Shaping a minibinder for a Streptomyces ANTAR domain-containing protein

The starting design is a 68-residue minibinder that lays two helices and a trailing loop against a mostly helical surface of its target, an ANTAR domain-containing protein from Streptomyces.

Target sequence: MQVAVHAHAVVDQAIGVVIAMGRLTPEQGWEVLRKVSQHTNIKLRTVAEHVVDFAPTQQLPAELHDELQRQLIHAARTPEPGRNTPQ

Starting binder: PKEMIKRILVEILFILYELIKIVYSLPSLSKKIKEKIFKIILKPIGYTMRILIKLFGKEWYKEYYENQ

Computed backbone of the complex, before any changes:
């Protein structure tokens, strides 16, 4: 973590990857990444770095991989493209 | 309206990720080339997300606004 200023870029990229992987809303993609960080006790930026590196390397620590897959499956059960607020 | 813009940006993310899946499915490409192509695709993914967060993320992505 040598360039702290770029931490937003890697988190943004990770959220985008997660949204696309699970075909989620932007809010859901953010929640997935947050929950992976929470449940593994790994810092959000570190999780994001792993997610970004995961797609090209297919290398993700087993705990992160399993938690990411679990959260993606859970979120995918709410298939609302661009969720509206019909309340 | 704003919901249409949100959908378009999300669709761009889906398309970019589909390109990644296609690249990874090609047996003729080496791992090194696949990784290089993915890094190129990451840039528009990041830019698209930056726009989404700037326009729509105020309430759900506090990390972005607190760490500026």
């Amino acid at each position: 973590m040598q360039v702290a200023v770029h931490a937003h870029a890697v988190v943004d990229q990770a959220i985008g990857v997660v949204i696309a992987m699970g075909r989620l809303t932007p809010e859901q993609g953010w929640e997935v990444l947050r929950k992976v960080s929470q449940h593994t006790n790994i810092k959000l930026r570190t999780v994001a770095e792993h997610v970004v590196d995961f797609a090209p390397t297919q290398q993700l620590p087993a705990e992160l991989h399993d938690e990411l897959q679990r959260q993606l499956i859970h979120a995918a059960r709410t298939p609302e493209p661009g969720r509206n607020t019909p309340q | 309206p704003k919901e249409m813009i949100k959908r378009i940006l999300v669709e761009i993310l889906f398309i970019l990720y589909e390109l990644i899946k296609i690249v990874y499915s090609l047996p003729s490409l080496s791992k090194k080339i696949k990784e290089k192509i993915f890094k190129i695709i990451l840039k528009p993914i990041g830019y698209t997300m930056r726009i989404l967060i700037k326009l729509f993320g105020k309430e759900w992505y506090k990390e972005y606004y607190e760490n500026q």

On the binder's first helix, Leu13, Phe14 and Tyr17 cover the target's Gly16, Ile19, Ala20 and Met21, while Tyr24 reaches target Pro56. On the second, Phe38 and Leu42 meet target Val52, and Ile45 and Met49 close over target Gly16. In the binder's loop, Trp60 and Tyr61 rest against target Trp30.

All structures and effects on binding here are a prediction model's presumably sensible guesses, not measurements. Each new design is made from the baseline, the best design up to that point, and is compared with it. Substitutions are always in the binder.

Problem. Glu3 only grazes target Gly82, Ile45 lies on target Gly16, and Met49 touches the target's Asp12, Ile15, Gly16 and Ile19. What does Glu3Ser + Ile45Tyr + Met49Phe do?

Solution. It is predicted to destabilize the complex severely, leaving no reliable placement for the binder. Glycine lets a partner helix approach closely, so two aromatic rings may be too bulky over target Gly16, though no single substitution can be blamed.

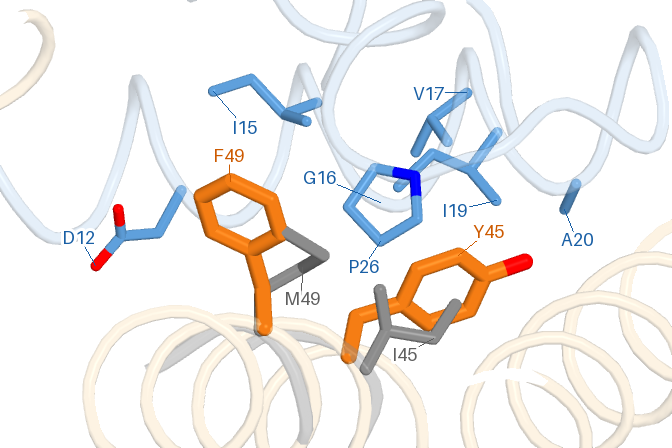
Met49Phe and Ile45Tyr near target Asp12, Ile15, Gly16 and Ile19, with old side chains gray, new ones orange and target residues blue. The close-ups each come from a single predicted structure, whose polar contacts are dashed; the text follows the consensus of the predictions, so the two can differ.

Problem. Tyr47, on the binder's second helix, has no lasting contact with the target. Does removing its hydroxyl with Tyr47Phe matter?

Solution. The design ranks about level, and the baseline stays. Phenylalanine does not engage the target either, which probably explains the tie.

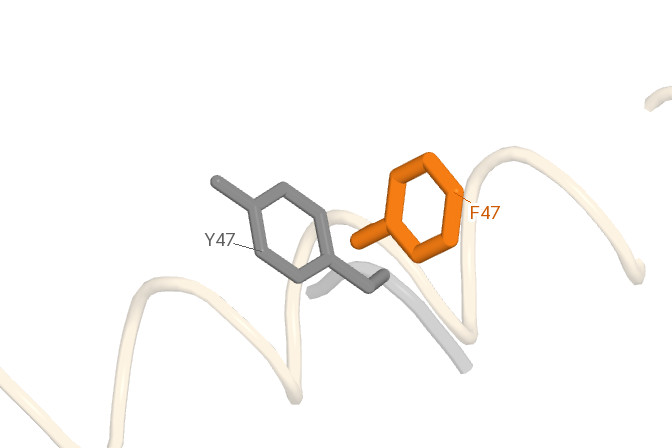
Tyr47Phe, with no target residue near enough to draw.

Problem. Phe14 lies against the target's Ile19, Ala20 and Arg23, Leu42 against its Gln13 and Val52, and Met49 around its Gly16. How does Phe14Lys + Leu42Ile + Met49Gln fare?

Solution. It is predicted to bind far worse, and no trustworthy bound arrangement emerges. Putting charged and polar groups in place of two hydrophobic contacts plausibly costs the most, but branching near the backbone at position 42 could contribute.

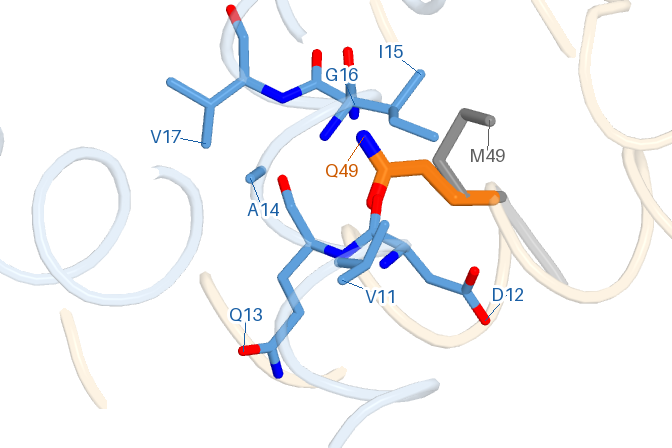
Met49Gln, laid onto the earlier design's pose, beside the target stretch from Val11 to Val17.

Problem. Asn67, near the end of the binder's loop, stays clear of the target. What comes of adding a negative charge with Asn67Asp?

Solution. The substitution is predicted to be harmless, but brings no gain and is not kept. The aspartate also stays clear. Elsewhere, binder Glu18 loses its salt bridge to target Arg23, suggesting that this pairing counts for little.

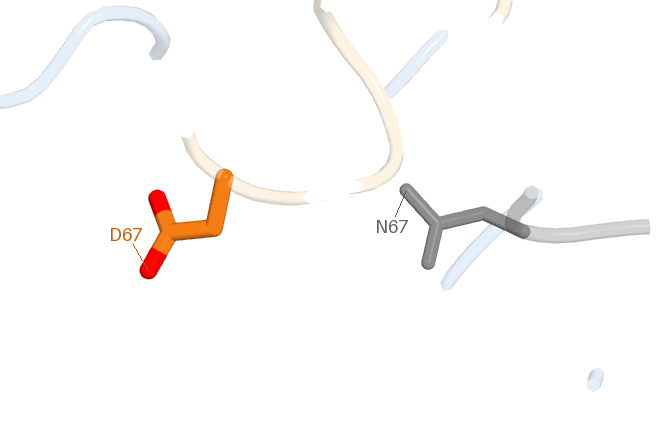
Asn67Asp, with the old binder laid onto the new pose and no target residue within drawing range.

Problem. Gly46, within the binder's second helix, only brushes target Asp12 and Gln13. What follows from Gly46Pro?

Solution. The design ranks far lower. Proline touches target Ala9 and Gln13, and binder Ile45 shifts from target Gly16 to Gln13. Proline lacks the backbone hydrogen that a helix uses for hydrogen bonding, so it may distort the helix as well as crowd a close approach.

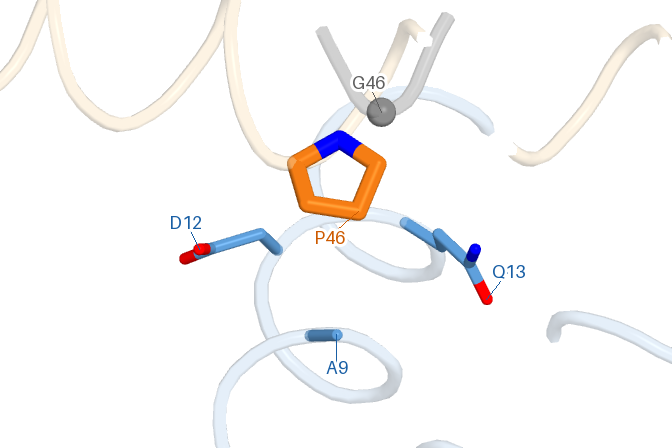
Gly46Pro with target Ala9, Asp12 and Gln13.

Problem. The ring of binder Phe14 spans target Ile19, Ala20 and Arg23 from the first helix. How does Phe14Ile compare?

Solution. It is predicted to bind better and becomes the baseline. Isoleucine keeps target Ala20 and Arg23, while binder Val10 picks up target Ile19 and binder Tyr17 adds target Val17 and Ala55. Binder Phe38 lets go of that alanine. A smaller side chain that remains hydrophobic seems to let the first helix settle more snugly.

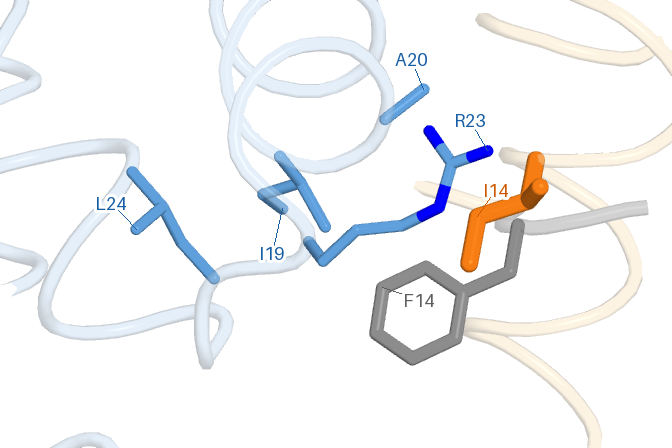
Phe14Ile among target Ile19, Ala20, Arg23 and Leu24.

Problem. With Ile14 in place, binder Tyr47 still sits off the interface. What does Tyr47Phe do in this setting?

Solution. Predicted binding is essentially unchanged, so tyrosine stays. The new ring finds no partner on the target, and a hydrogen bond from binder Tyr65 to target Asp12 disappears at no evident cost.

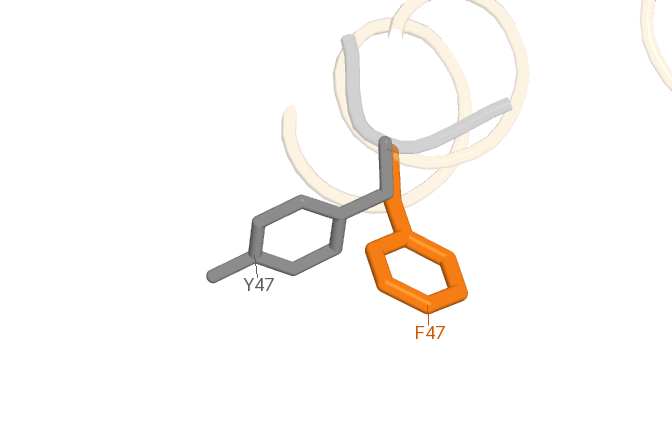
Tyr47Phe, with no target residue close enough to appear.

Problem. Binder Leu13 covers target Gly16 and Ile19, Tyr24 leans on target Pro56, and Gly46 skims target Asp12 and Gln13. What is the effect of Leu13Ala + Tyr24Val + Gly46Val?

Solution. Together they are predicted to diminish binding greatly, and the binder can no longer be placed with confidence. The set shrinks two contacting side chains and adds bulk where room is probably scarce, and any of these changes could contribute.

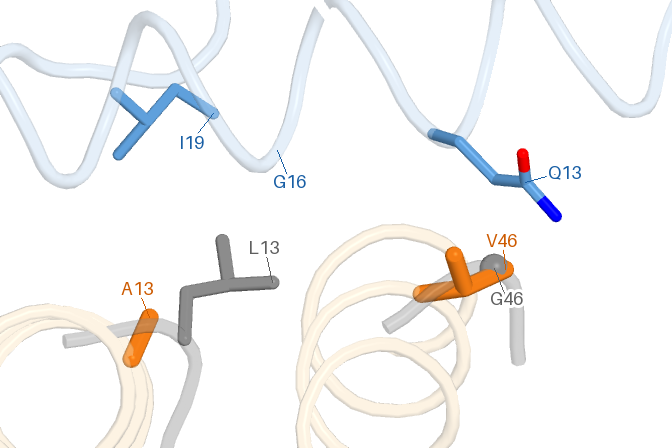
Leu13Ala and Gly46Val with target Gln13, Gly16 and Ile19.

Problem. Tyr24 meets target Pro56 from the far end of the binder's first helix. What does Tyr24Val do alone?

Solution. This design ranks lower, though less drastically than the triple substitution. Valine still reaches target Pro56, but probably covers it less well than a flat aromatic ring, a common partner for proline.

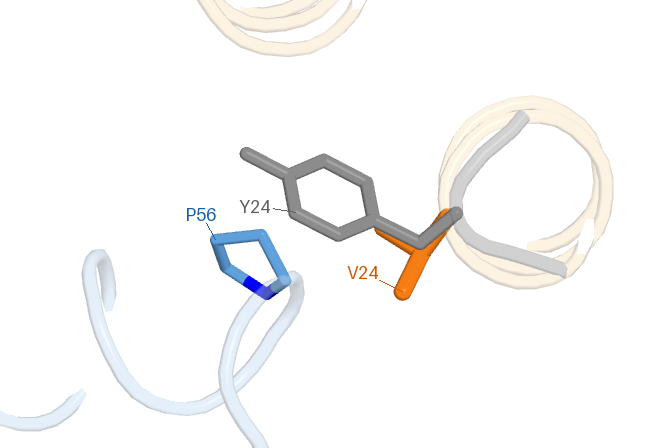
Tyr24Val beside target Pro56.

Problem. In the baseline's loop, Tyr61 hydrogen-bonds to target Asp12 and touches target Ile15 and Trp30. Where does Tyr61Leu rank?

Solution. It ranks higher and is carried forward along with Ile14. Leucine lies against target Pro26, Glu27 and Trp30. Binder Glu11 gains a salt bridge to target Arg23 and binder Tyr17 a hydrogen bond to target Gln58, while binder Lys6 and Val10 leave target Pro26. The benefit may come from a reseating of the loop and helices as much as from leucine itself.

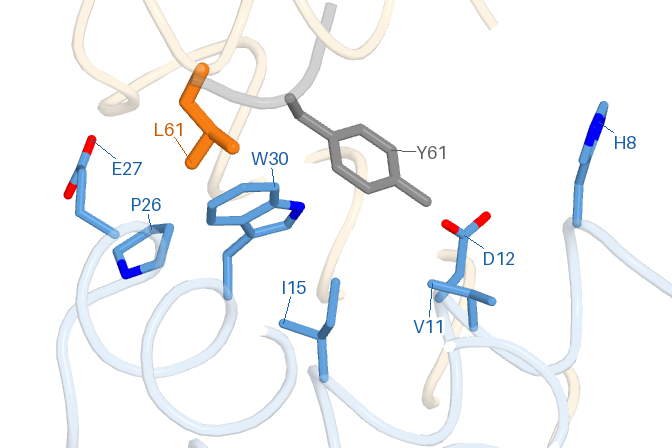
Tyr61Leu with target Asp12, Ile15, Pro26, Glu27 and Trp30.

Problem. Glu3, at the start of the binder's first helix, has no persistent partner on the target. Does reversing its charge with Glu3Lys change anything?

Solution. The substitution is predicted to be neutral and is not adopted. Lysine finds no partner either, so the charge here appears unimportant.

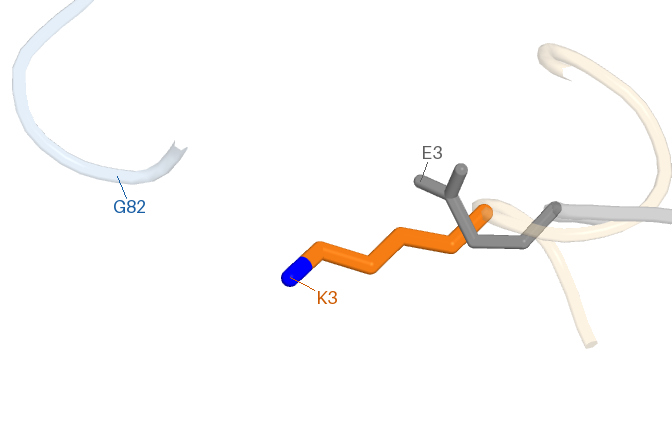
Glu3Lys with target Gly82.

Problem. Trp60, in the binder's loop, now rests on target Glu27 and Trp30. What happens with Trp60Phe?

Solution. It is predicted to destabilize the complex. Phenylalanine touches target Pro26, Glu27 and Trp30, with a backbone hydrogen bond to the last, but the binder's recently gained links from Glu11 and Tyr17 vanish as other contacts form. The larger tryptophan may fill this site better, although the contacts alone do not settle it.

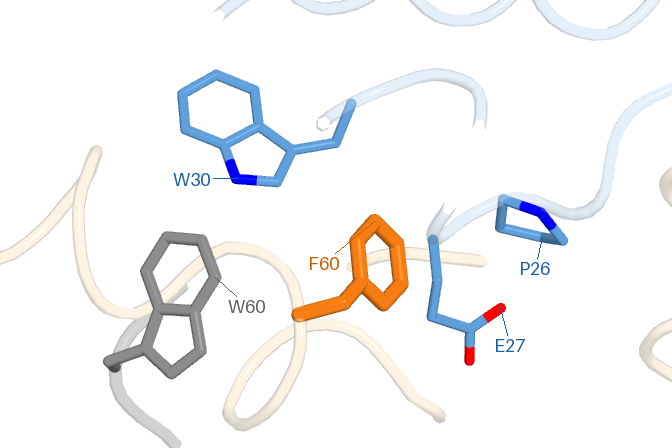
Trp60Phe near target Pro26, Glu27 and Trp30, with the old binder laid onto the new pose.

Problem. Lys21, on the binder's first helix, lies just within reach of target Ala55 and Gln58. How does Lys21Phe fare?

Solution. The design is predicted to bind much worse. The ring makes only the same glancing contact, and among other shifts, binder Tyr17 loses its hydrogen bond to target Gln58. A flexible, charged residue may suit this rim better than a hydrophobe left unburied, but the size of the drop is not well explained.

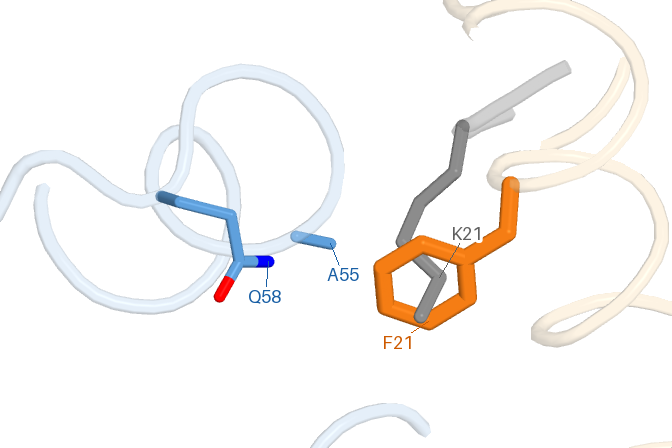
Lys21Phe beside target Ala55 and Gln58.

Problem. Pro44 sits in the binder's second helix without engaging the target. What does Pro44Ile bring?

Solution. The ranking hardly moves, and the baseline holds. Isoleucine also stays off the target, while contacts elsewhere are both gained and lost. Removing a proline from a helix evidently need not improve the predicted interface.

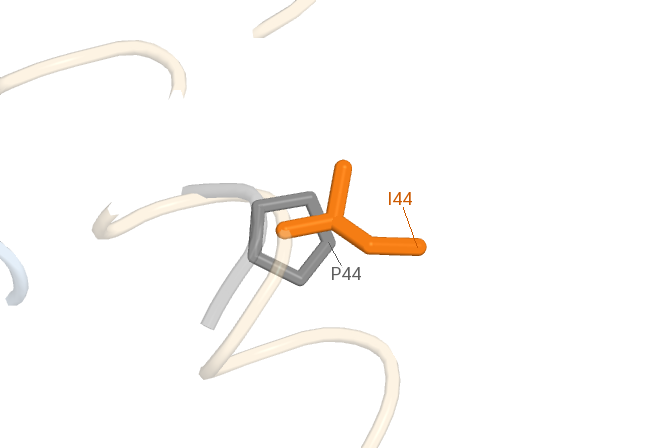
Pro44Ile, with no target residue in drawing range.

Problem. In the baseline carrying Ile14 and Leu61, binder Tyr47 remains apart from the target. What is the result of Tyr47Phe here?

Solution. This time it is predicted to be harmful. Phenylalanine likewise remains apart, so the contacts offer no explanation. A substitution that is neutral in one background may not stay neutral in another.

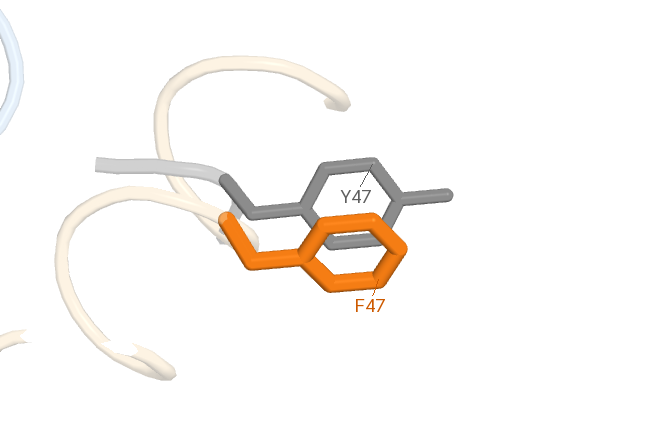
Tyr47Phe, shown without target residues because none is near enough.

Problem. Binder Pro44 is off the interface, Leu61 touches the target's Pro26, Glu27 and Trp30, and Tyr64, also in the loop, leans on that same tryptophan. What does Pro44Ile + Leu61Tyr + Tyr64Pro do?

Solution. The combination is predicted to boost binding and becomes the baseline. Ile44 stays away from the target, the restored Tyr61 hydrogen-bonds to target Asp12 and touches target Ile15, and Pro64 reaches target His8 and Val11. Binder Lys6 and Val10 return to target Pro26. Since Pro44Ile alone is neutral, the loop pair is the likelier cause, perhaps because proline holds the loop in a shape that suits tyrosine, but neither can be credited separately.

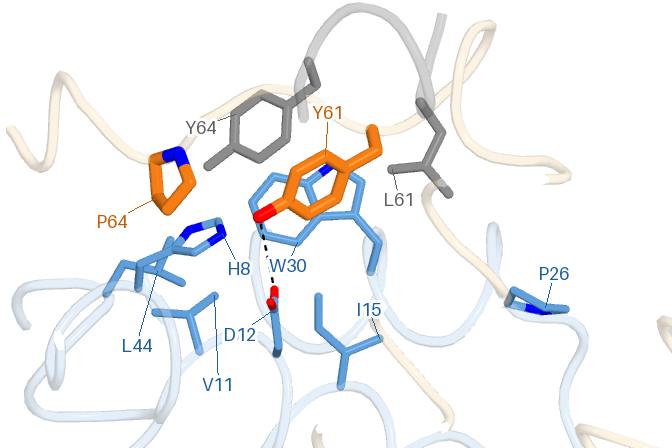
Leu61Tyr and Tyr64Pro with target His8, Val11, Asp12, Ile15, Pro26 and Trp30.

Problem. Leu13, midway along the binder's first helix, sits over target Gly16 and Ile19. How does the bulkier Leu13Trp compare?

Solution. It is predicted to bind about equally well, and leucine is retained. Tryptophan keeps only target Ile19, and binder Met49 loses target Gly16 and Ile19. New salt bridges, from binder Lys6 to target Glu27 and from binder Arg50 to target Asp12, may offset the lost packing.

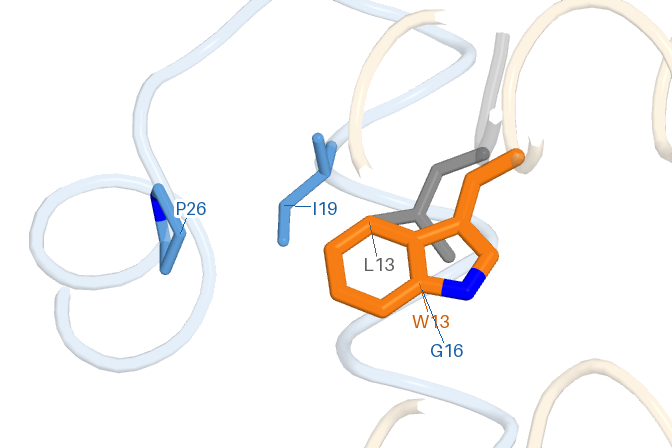
Leu13Trp with target Gly16, Ile19 and Pro26.

Problem. Binder Glu11 now has no stable contact, Ile20 touches target Ala55 and Pro56, and Leu42 meets target Gln13 and Val52, with a backbone hydrogen bond to the glutamine. What comes of Glu11Val + Ile20Met + Leu42Met?

Solution. The design ranks lower and is set aside. Val11 stays off the target, both methionines keep the earlier contacts, and Met42 even adds target Val17. The contacts do not account for the decline. The cost of ordering flexible methionines and valine's weaker preference for helices are both possibilities.

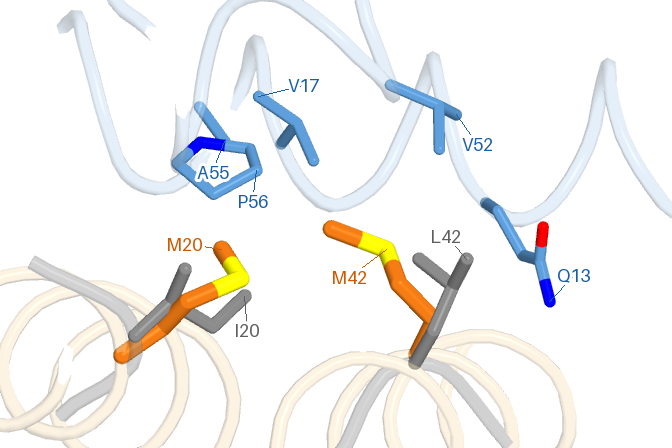
Leu42Met and Ile20Met with target Gln13, Val17, Val52, Ala55 and Pro56.

The best design overall carries Phe14Ile + Pro44Ile + Tyr64Pro, with position 61 back at its original tyrosine. It ranks far higher than the start, and its interface is predicted with confidence.

Final binder: PKEMIKRILVEILIILYELIKIVYSLPSLSKKIKEKIFKIILKIIGYTMRILIKLFGKEWYKEPYENQ

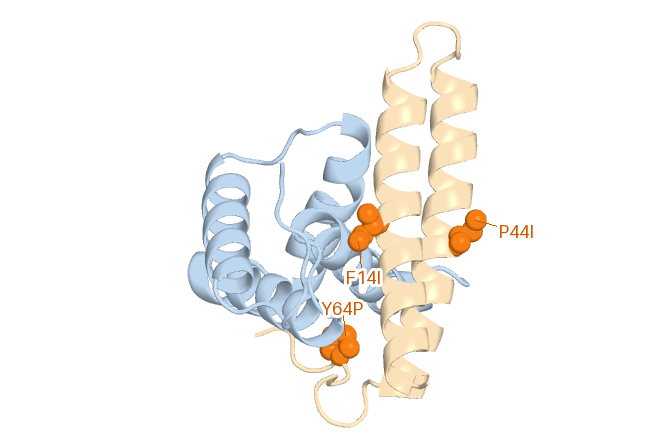
The whole final complex, with the target pale blue, the binder pale orange and the side chains that differ from the start as orange spheres.

The predictions favor a close hydrophobic fit over the target's Gly16, Ile19 and Ala20. The binder supplies it with Val10, Leu13, Ile14, Tyr17 and Met49, and at position 14 isoleucine is preferred to phenylalanine. Tryptophan is tolerated at 13 without gain. Alongside, binder Leu42 and Ile45 meet target Gln13, while binder Ile20, Tyr24 and Phe38 gather around target Pro56, where tyrosine at 24 does better than valine.

In the binder's loop, the predictions favor tryptophan over phenylalanine at 60, against target Pro26, Glu27 and Trp30. The choice at 61 appears to depend on its neighbours: leucine ranks higher when 64 is tyrosine, but the best design pairs Tyr61, bonded to target Asp12, with Pro64 against target His8 and Val11.

They argue against proline in place of binder Gly46 and phenylalanine in place of Lys21. Less certainly, since these changes come only in groups, they discourage aromatic rings at 45 and 49, polar residues at 14 and 49, and methionines at 20 and 42. Single substitutions off the interface, at binder positions 3, 44, 47 and 67, offer no predicted gain.